# Single substitutions in a minibinder against a type II acyl carrier protein

The target is a type II acyl carrier protein from Actinomycetes, with the sequence: MTQAPLDVRAQTARLVVEVVTEILPGVDPQLIGGKRHLKDLGADSVDRVEIIAALLDRTRVDAPMSDFSDLPDIDSLIDFLSGAPR

The starting binder is a 70-residue minibinder: SKLSPEERMELIQEAIQIAREYMRKLEEEPDLSSEGRSELYEKFIDSLRDLFKDYGDGEDLVEAFVKLMQ

Co-folded model of the target and the binder:
């Protein structure tokens, strides 16, 4: 993975918070990050697909959804999205 | 067949609706046997296959969608 510049990562992190709160409106935005998994925030299996699909649409990242299935936490999700080719 | 980003998103949103209906049916019948649950799952998978049938890697798209749900 190519390491993204800090401002791109910060923008991606903010976008992840935005999308997750849109789909899971009861989640405290301060919890959206770190070593937590989306399921730890109460996302069911379809919620997770919806979140990933929205993030791919918003970022225009050229990656298949299956690349996301093994990401262990939200930090990894942010790193993947911020460093991925477009 | 190649999909524009807009066409891909529309297709994925349809797939999400199919998945929501599947989850709703499971919730409506919590006492289903393992055979009953398998039948609902197979109908869900068949619906996804039908949705993606006109695209050259449709089975790969179904697999990717289901893998992400897990």
């Amino acid at each position: 993975m190519t390491q993204a510049p800090l401002d791109v990562r910060a923008q991606t992190a903010r976008l992840v918070v935005e999308v997750v709160t849109e789909i899971l409106p009861g989640v405290d935005p301060q919890l959206i990050g770190g070593k937590r998994h989306l399921k730890d925030l109460g996302a069911d299996s379809v919620d997770r697909v919806e979140i990933i699909a929205a993030l791919l649409d918003r970022t225009r990242v050229d990656a298949p959804m299956s690349d996301f299935s093994d990401l262990p936490d939200i930090d990894s999700l942010i790193d993947f999205l911020s460093g991925a080719p477009r | 067949s190649k999909l524009s980003p807009e066409e891909r998103m529309e297709l994925i949103q349809e797939a999400i609706q199919i998945a929501r209906e599947y989850m709703r049916k499971l919730e409506e019948e919590p006492d289903l046997s393992s055979e009953g649950r398998s039948e609902l799952y197979e109908k869900f998978i068949d619906s996804l296959r039908d949705l993606f049938k006109d695209y050259g890697d449709g089975e790969d798209l179904v697999e990717a969608f289901v893998k992400l749900m897990q």

The site is mostly helical. Target residues V46, V49, I52, A53, M65 and F68 form a nonpolar surface, bordered by the acidic D44, D47, E50 and D57, the basic R48 and R60, and the polar S45, S66 and S69. The binder meets it with M9, I12, I16, A19 and R20 from helix 1, A64, F65, K67, L68 and M69 from helix 3, and the terminal Q70.

Every structure and every effect on binding described here is computed rather than measured. Each design makes one substitution in the baseline, meaning the best design up to that point.

## 1. A64→V

The substitution A64→V, in binder helix 3, is computed to be unfavorable. Alanine rests against target S66, and valine keeps that contact while also reaching target M65. Farther along the helix, however, binder M69 loses its backbone hydrogen bond to target R48 and its packing against target V49. The branched side chain may shift the end of the helix. The starting design remains the baseline.

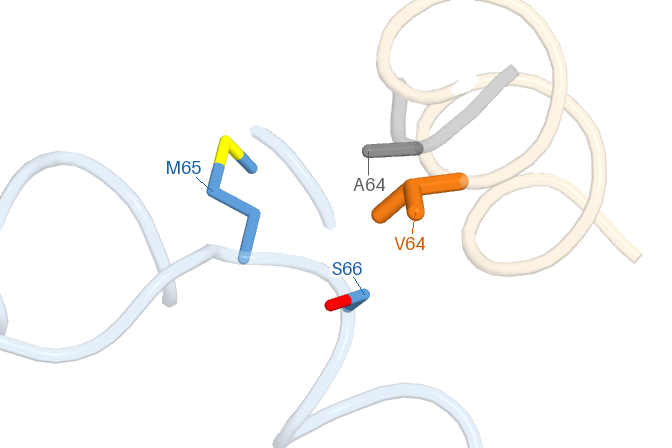
Binder A64→V is shown with the old side chain in gray, the new one in orange, and target M65 and S66 in blue. Each close-up shows one of several predicted models, with close polar atoms joined by dashes; the description keeps to bonds found in a majority of the models.

## 2. M69→E

M69→E, at the end of binder helix 3, gives a predicted loss. Glutamate forms a hydrogen bond to target S45 in place of methionine's contacts with target R48 and V49, and the neighboring binder L68 separates from target M65 and F68. New packing by binder I12, I16 and D60 does not compensate. A charged group is probably a poor replacement for a nonpolar chain lying against valine.

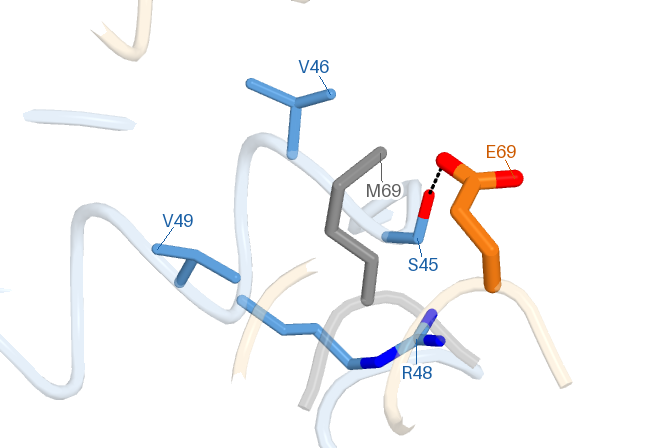
Binder M69→E appears beside target S45, V46, R48 and V49.

## 3. L68→K

With L68→K in helix 3, the binder is far less likely to bind, by the model. Leucine sits among target V49, I52, M65, F68 and S69, in a largely hydrophobic pocket. The lysine variant cannot be placed reliably on the target, so its contacts are unknown. The cost of burying a positive charge in that pocket is a plausible cause, and L68 is retained.

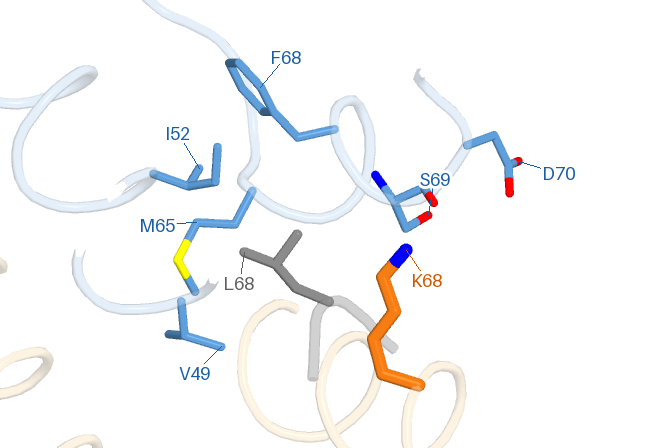
Binder L68→K is overlaid on the earlier design's pose, with target V49, I52, M65, F68, S69 and D70.

## 4. M69→L

M69→L in the binder is predicted to diminish binding. Leucine lies against target S45 and V46 instead of V49. The backbone hydrogen bond to target R48 passes to binder L68, and binder A64 gains contact with target M65. Nonpolar character alone thus seems insufficient at position 69, where methionine's longer, unbranched chain may fit better against target V49.

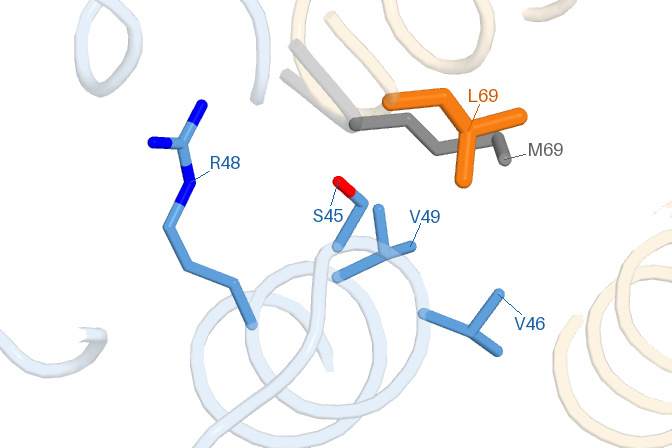
Target S45, V46, R48 and V49 are drawn around binder M69→L.

## 5. P5→D

P5→D, near the start of binder helix 1, leaves predicted binding about the same. Proline only grazes target R60, whereas aspartate packs against it and forms a salt bridge. The charges are complementary, but an ion pair at the rim of an interface competes with water and may bring little net benefit. The substitution is not carried forward.

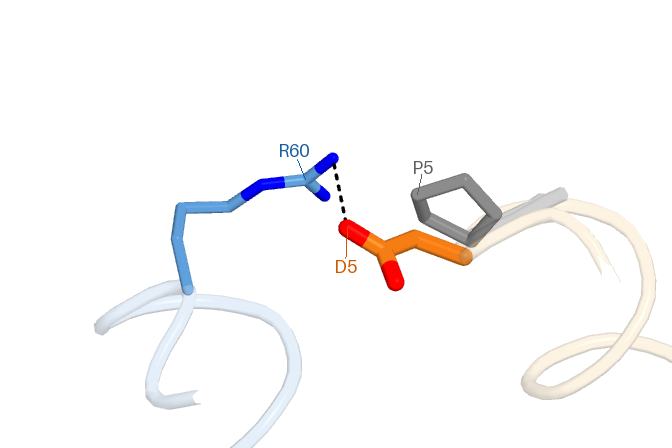
Binder P5→D is shown next to target R60.

## 6. P5→Q

At the same binder position, P5→Q is computed to be roughly neutral. In place of proline's marginal contact, glutamine lies along target R60 and forms hydrogen bonds to it and to both the side chain and backbone of target D57. As with aspartate, these polar interactions may simply replace ones made with solvent. The baseline keeps P5.

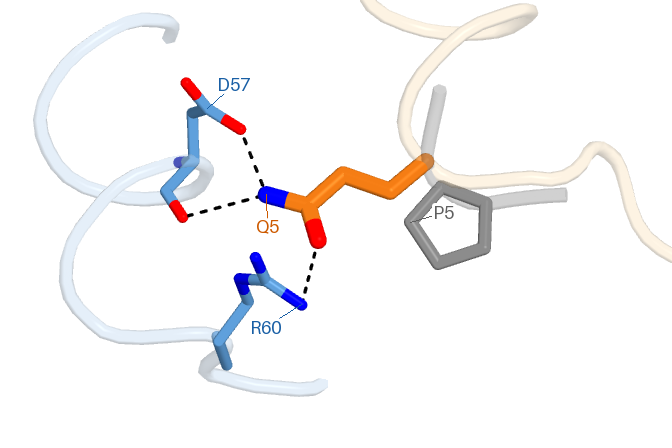
Binder P5→Q appears with target D57 and R60.

## 7. A19→Y

With A19→Y in binder helix 1, the modelled interface deteriorates sharply. Both side chains touch target V46, but with tyrosine present, the adjacent binder R20 loses its salt bridges to target D44 and D47 and its own contact with V46. A new salt bridge from binder E6 to target R60 and added packing by binder I12 and I16 do not offset this. The ring probably crowds the arginine, suggesting that alanine is useful for the room it leaves.

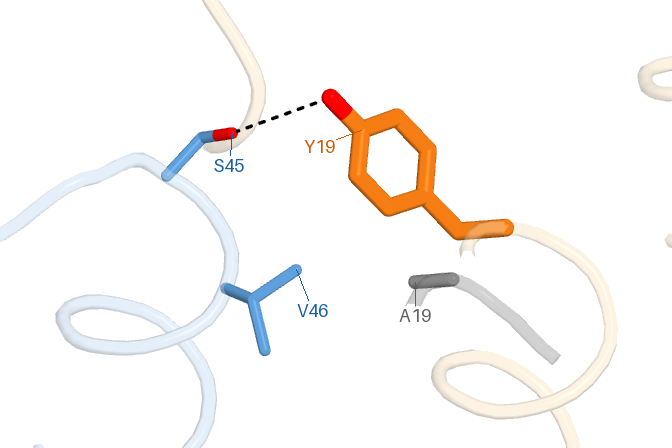
Binder A19→Y is drawn beside target S45 and V46.

## 8. M69→F

M69→F makes the binder less likely to bind, by the model. Phenylalanine contacts target S45 and V46 rather than V49, and its backbone hydrogen bond goes to target S45 rather than R48. Binder L68 takes up the bond to R48 but loses contact with target M65, which binder A64 now touches. The rearrangement resembles the one with leucine and again points to side-chain shape.

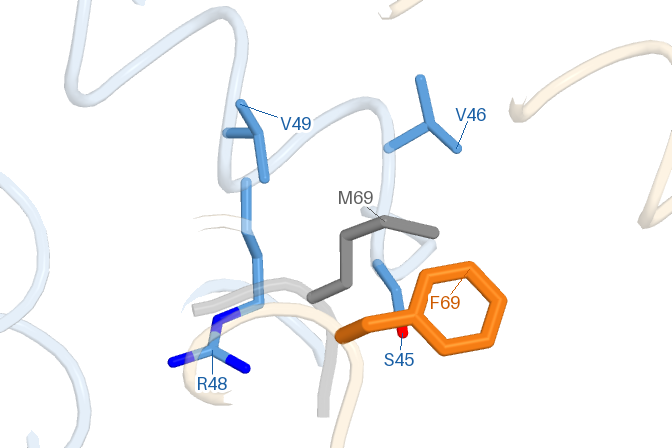
The close-up shows binder M69→F with target S45, V46, R48 and V49.

## 9. R20→F

R20→F, in binder helix 1, produces a large predicted loss. In the baseline, arginine forms salt bridges with target D44, D47 and E50 and leans on target V46. No dependable binding arrangement emerges for the variant. Phenylalanine could in principle supply nonpolar contact, but it cannot pair with the acidic cluster, which likely explains the result.

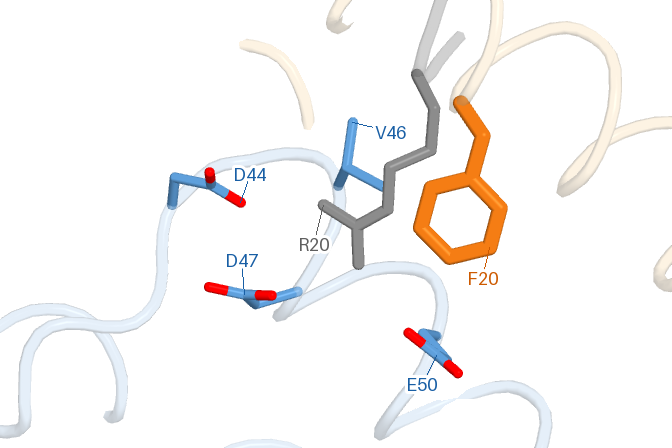
Binder R20→F is shown among target D44, V46, D47 and E50.

## 10. M69→Q

The binder substitution M69→Q is computed to be unfavorable. Glutamine is close to methionine in length, yet it touches only target S45, giving up the contacts with R48 and V49. Binder L68 also loses target M65 and F68, and binder R20 loses its salt bridge to target D44. New contacts from binder I12 and D60 do not make up the difference, so length without nonpolar character appears inadequate.

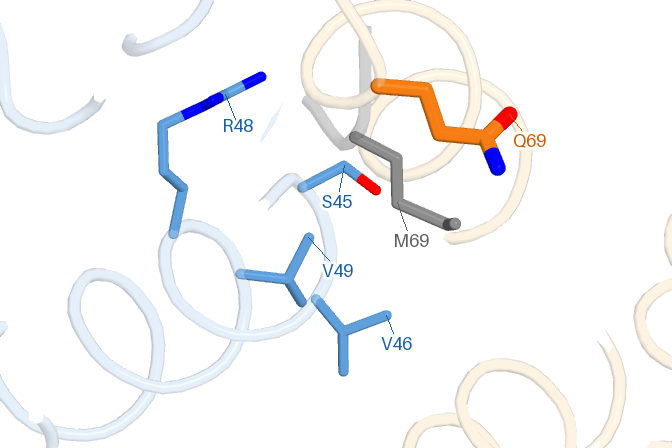
Binder M69→Q is drawn with target S45, V46, R48 and V49.

## 11. M69→T

When the binder carries M69→T, the modelled interface deteriorates. Threonine only brushes target S45 and V49 and lacks the backbone hydrogen bond to target R48, while binder K67 loses contact with target S69. The short, branched side chain probably cannot fill the space that methionine occupies. M69 stays in the baseline.

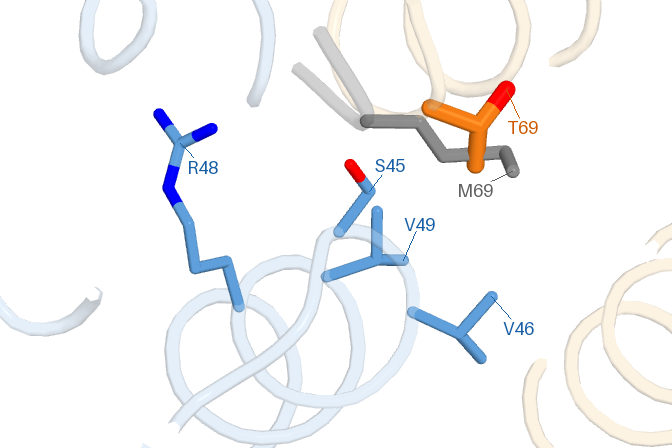
Target S45, V46, R48 and V49 frame binder M69→T.

## 12. Q70→F

Q70→F, at the binder's C-terminus, makes essentially no difference to predicted binding. The backbone of Q70 forms a hydrogen bond to target R48, whereas phenylalanine has no persistent contact with the target. This terminal bond therefore seems to contribute little, perhaps because the chain end is mobile. The substitution is not adopted.

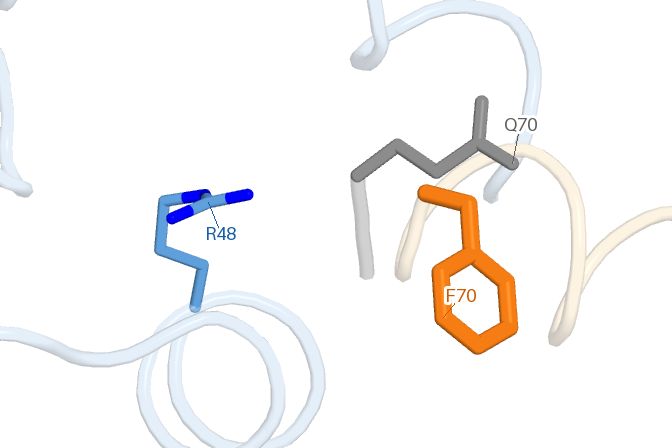
Binder Q70→F is shown near target R48.

## 13. F65→Y

F65→Y, in binder helix 3, is predicted to diminish binding greatly. Phenylalanine packs against target V49 and M65, and the tyrosine variant yields no trustworthy placement for comparison. The residues differ only by a hydroxyl group. On this nonpolar surface, that group may lack both room and a hydrogen-bond partner.

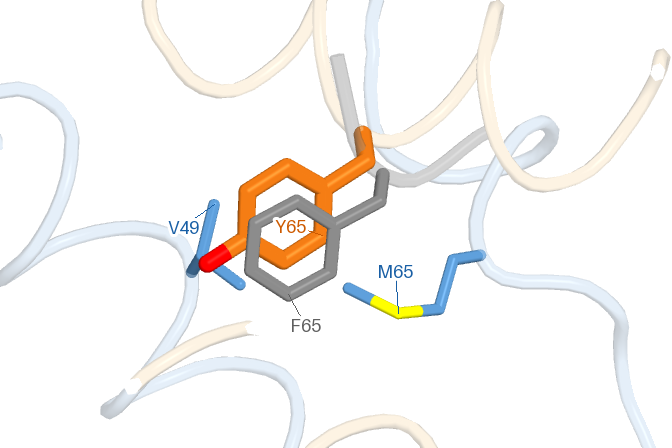
Binder F65→Y appears alongside target V49 and M65.

## 14. A64→D

A64→D, in binder helix 3, gives a predicted gain. Aspartate preserves alanine's packing against target S66 and adds a hydrogen bond to the same residue. A short carboxylate side chain is well suited to accepting a bond from serine, which valine could not do, and this is the likely source of the benefit. The design with D64 becomes the baseline.

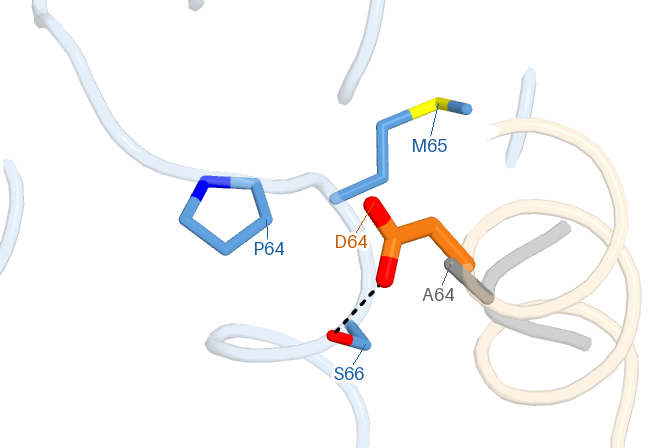
Binder A64→D is drawn with target P64, M65 and S66.

## 15. M9→F

M9→F, in binder helix 1, is predicted to boost binding over the D64 baseline. Both methionine and phenylalanine lie against target A53 and D57, so the contact partners alone do not explain the gain. A flat, rigid ring may cover that surface more closely or give up less flexibility on binding. The baseline now carries F9 and D64.

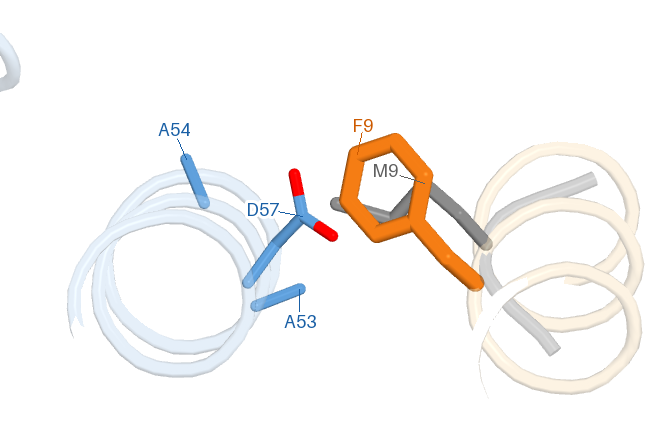
Binder M9→F is shown against target A53, A54 and D57.

## 16. D64→F

D64→F, in helix 3 of the updated binder, is computed to be strongly unfavorable. In this baseline, aspartate touches target M65 and S66 and forms a hydrogen bond to S66. Phenylalanine extends the packing to target V49 and I52 but forfeits the bond.

Binder F65, K67 and L68 also lose contact with target M65, S66 and I52, respectively, although binder I12 and D60 make new contacts. The ring's wider reach apparently cannot repay the missing hydrogen bond and the disturbed packing of its neighbors.

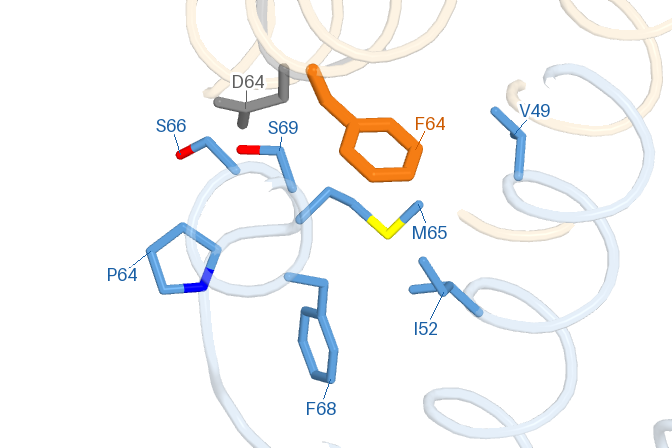
Binder D64→F appears among target V49, I52, P64, M65, S66, F68 and S69.

## 17. D64→L

D64→L leaves the binder much less likely to bind, by the model. Leucine still touches target S66 but loses the hydrogen bond and the contact with target M65. Binder I16 gains contact with target V46, while binder F65, K67 and L68 lose the same contacts as with phenylalanine. This shared pattern suggests that aspartate helps seat helix 3 in a way that bulky nonpolar residues do not. D64 is retained.

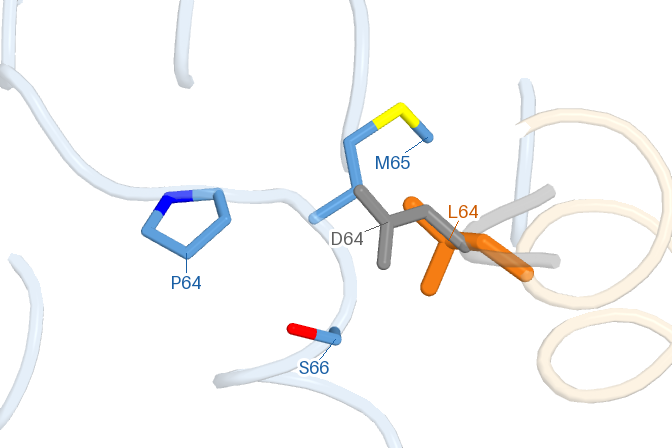
Binder D64→L is shown beside target P64, M65 and S66.

## The final design and what the predictions favor

The best design overall combines A64→D and M9→F: SKLSPEERFELIQEAIQIAREYMRKLEEEPDLSSEGRSELYEKFIDSLRDLFKDYGDGEDLVEDFVKLMQ

It shows a large predicted gain over the starting binder, and its interface is modelled with confidence.

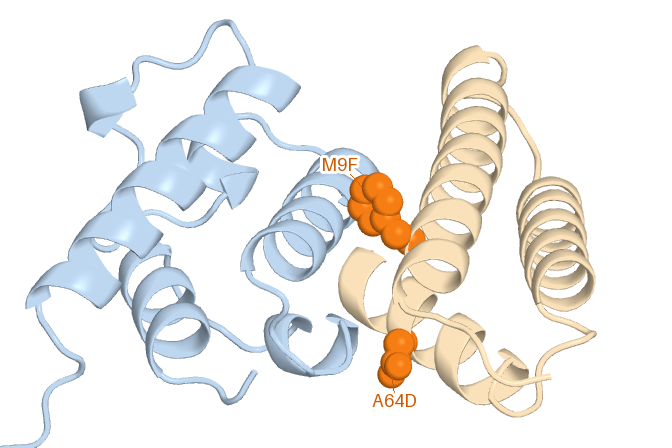
The whole final complex is shown with the target in pale blue, the binder in pale orange, and the side chains from M9→F and A64→D as orange spheres.

The predictions favor a closely fitted nonpolar center on binder helix 3. Binder L68 fills the pocket around target V49, I52, M65 and F68, and binder F65 covers target V49 and M65. At binder position 69, methionine is preferred to glutamate, leucine, phenylalanine, glutamine and threonine, none of which keeps its packing on target V49 or its own backbone bond to target R48. On helix 1, binder I12 and I16 add packing, though neither is varied, and phenylalanine is favored over methionine at position 9, over target A53 and D57.

Around that center, the model favors specific polar partners: arginine at binder position 20 for target D47 and E50, a small residue beside it at 19, and aspartate at 64 for target S66. Extra polar contacts at binder position 5 bring no evident benefit, and position 70 tolerates phenylalanine. The changes to avoid in the binder are a charge at 68, a ring hydroxyl at 65, loss of the positive charge at 20, bulk at 19 and larger nonpolar side chains at 64. Across these designs, a new contact is seldom a predicted gain in itself, and is never one when neighboring residues lose theirs.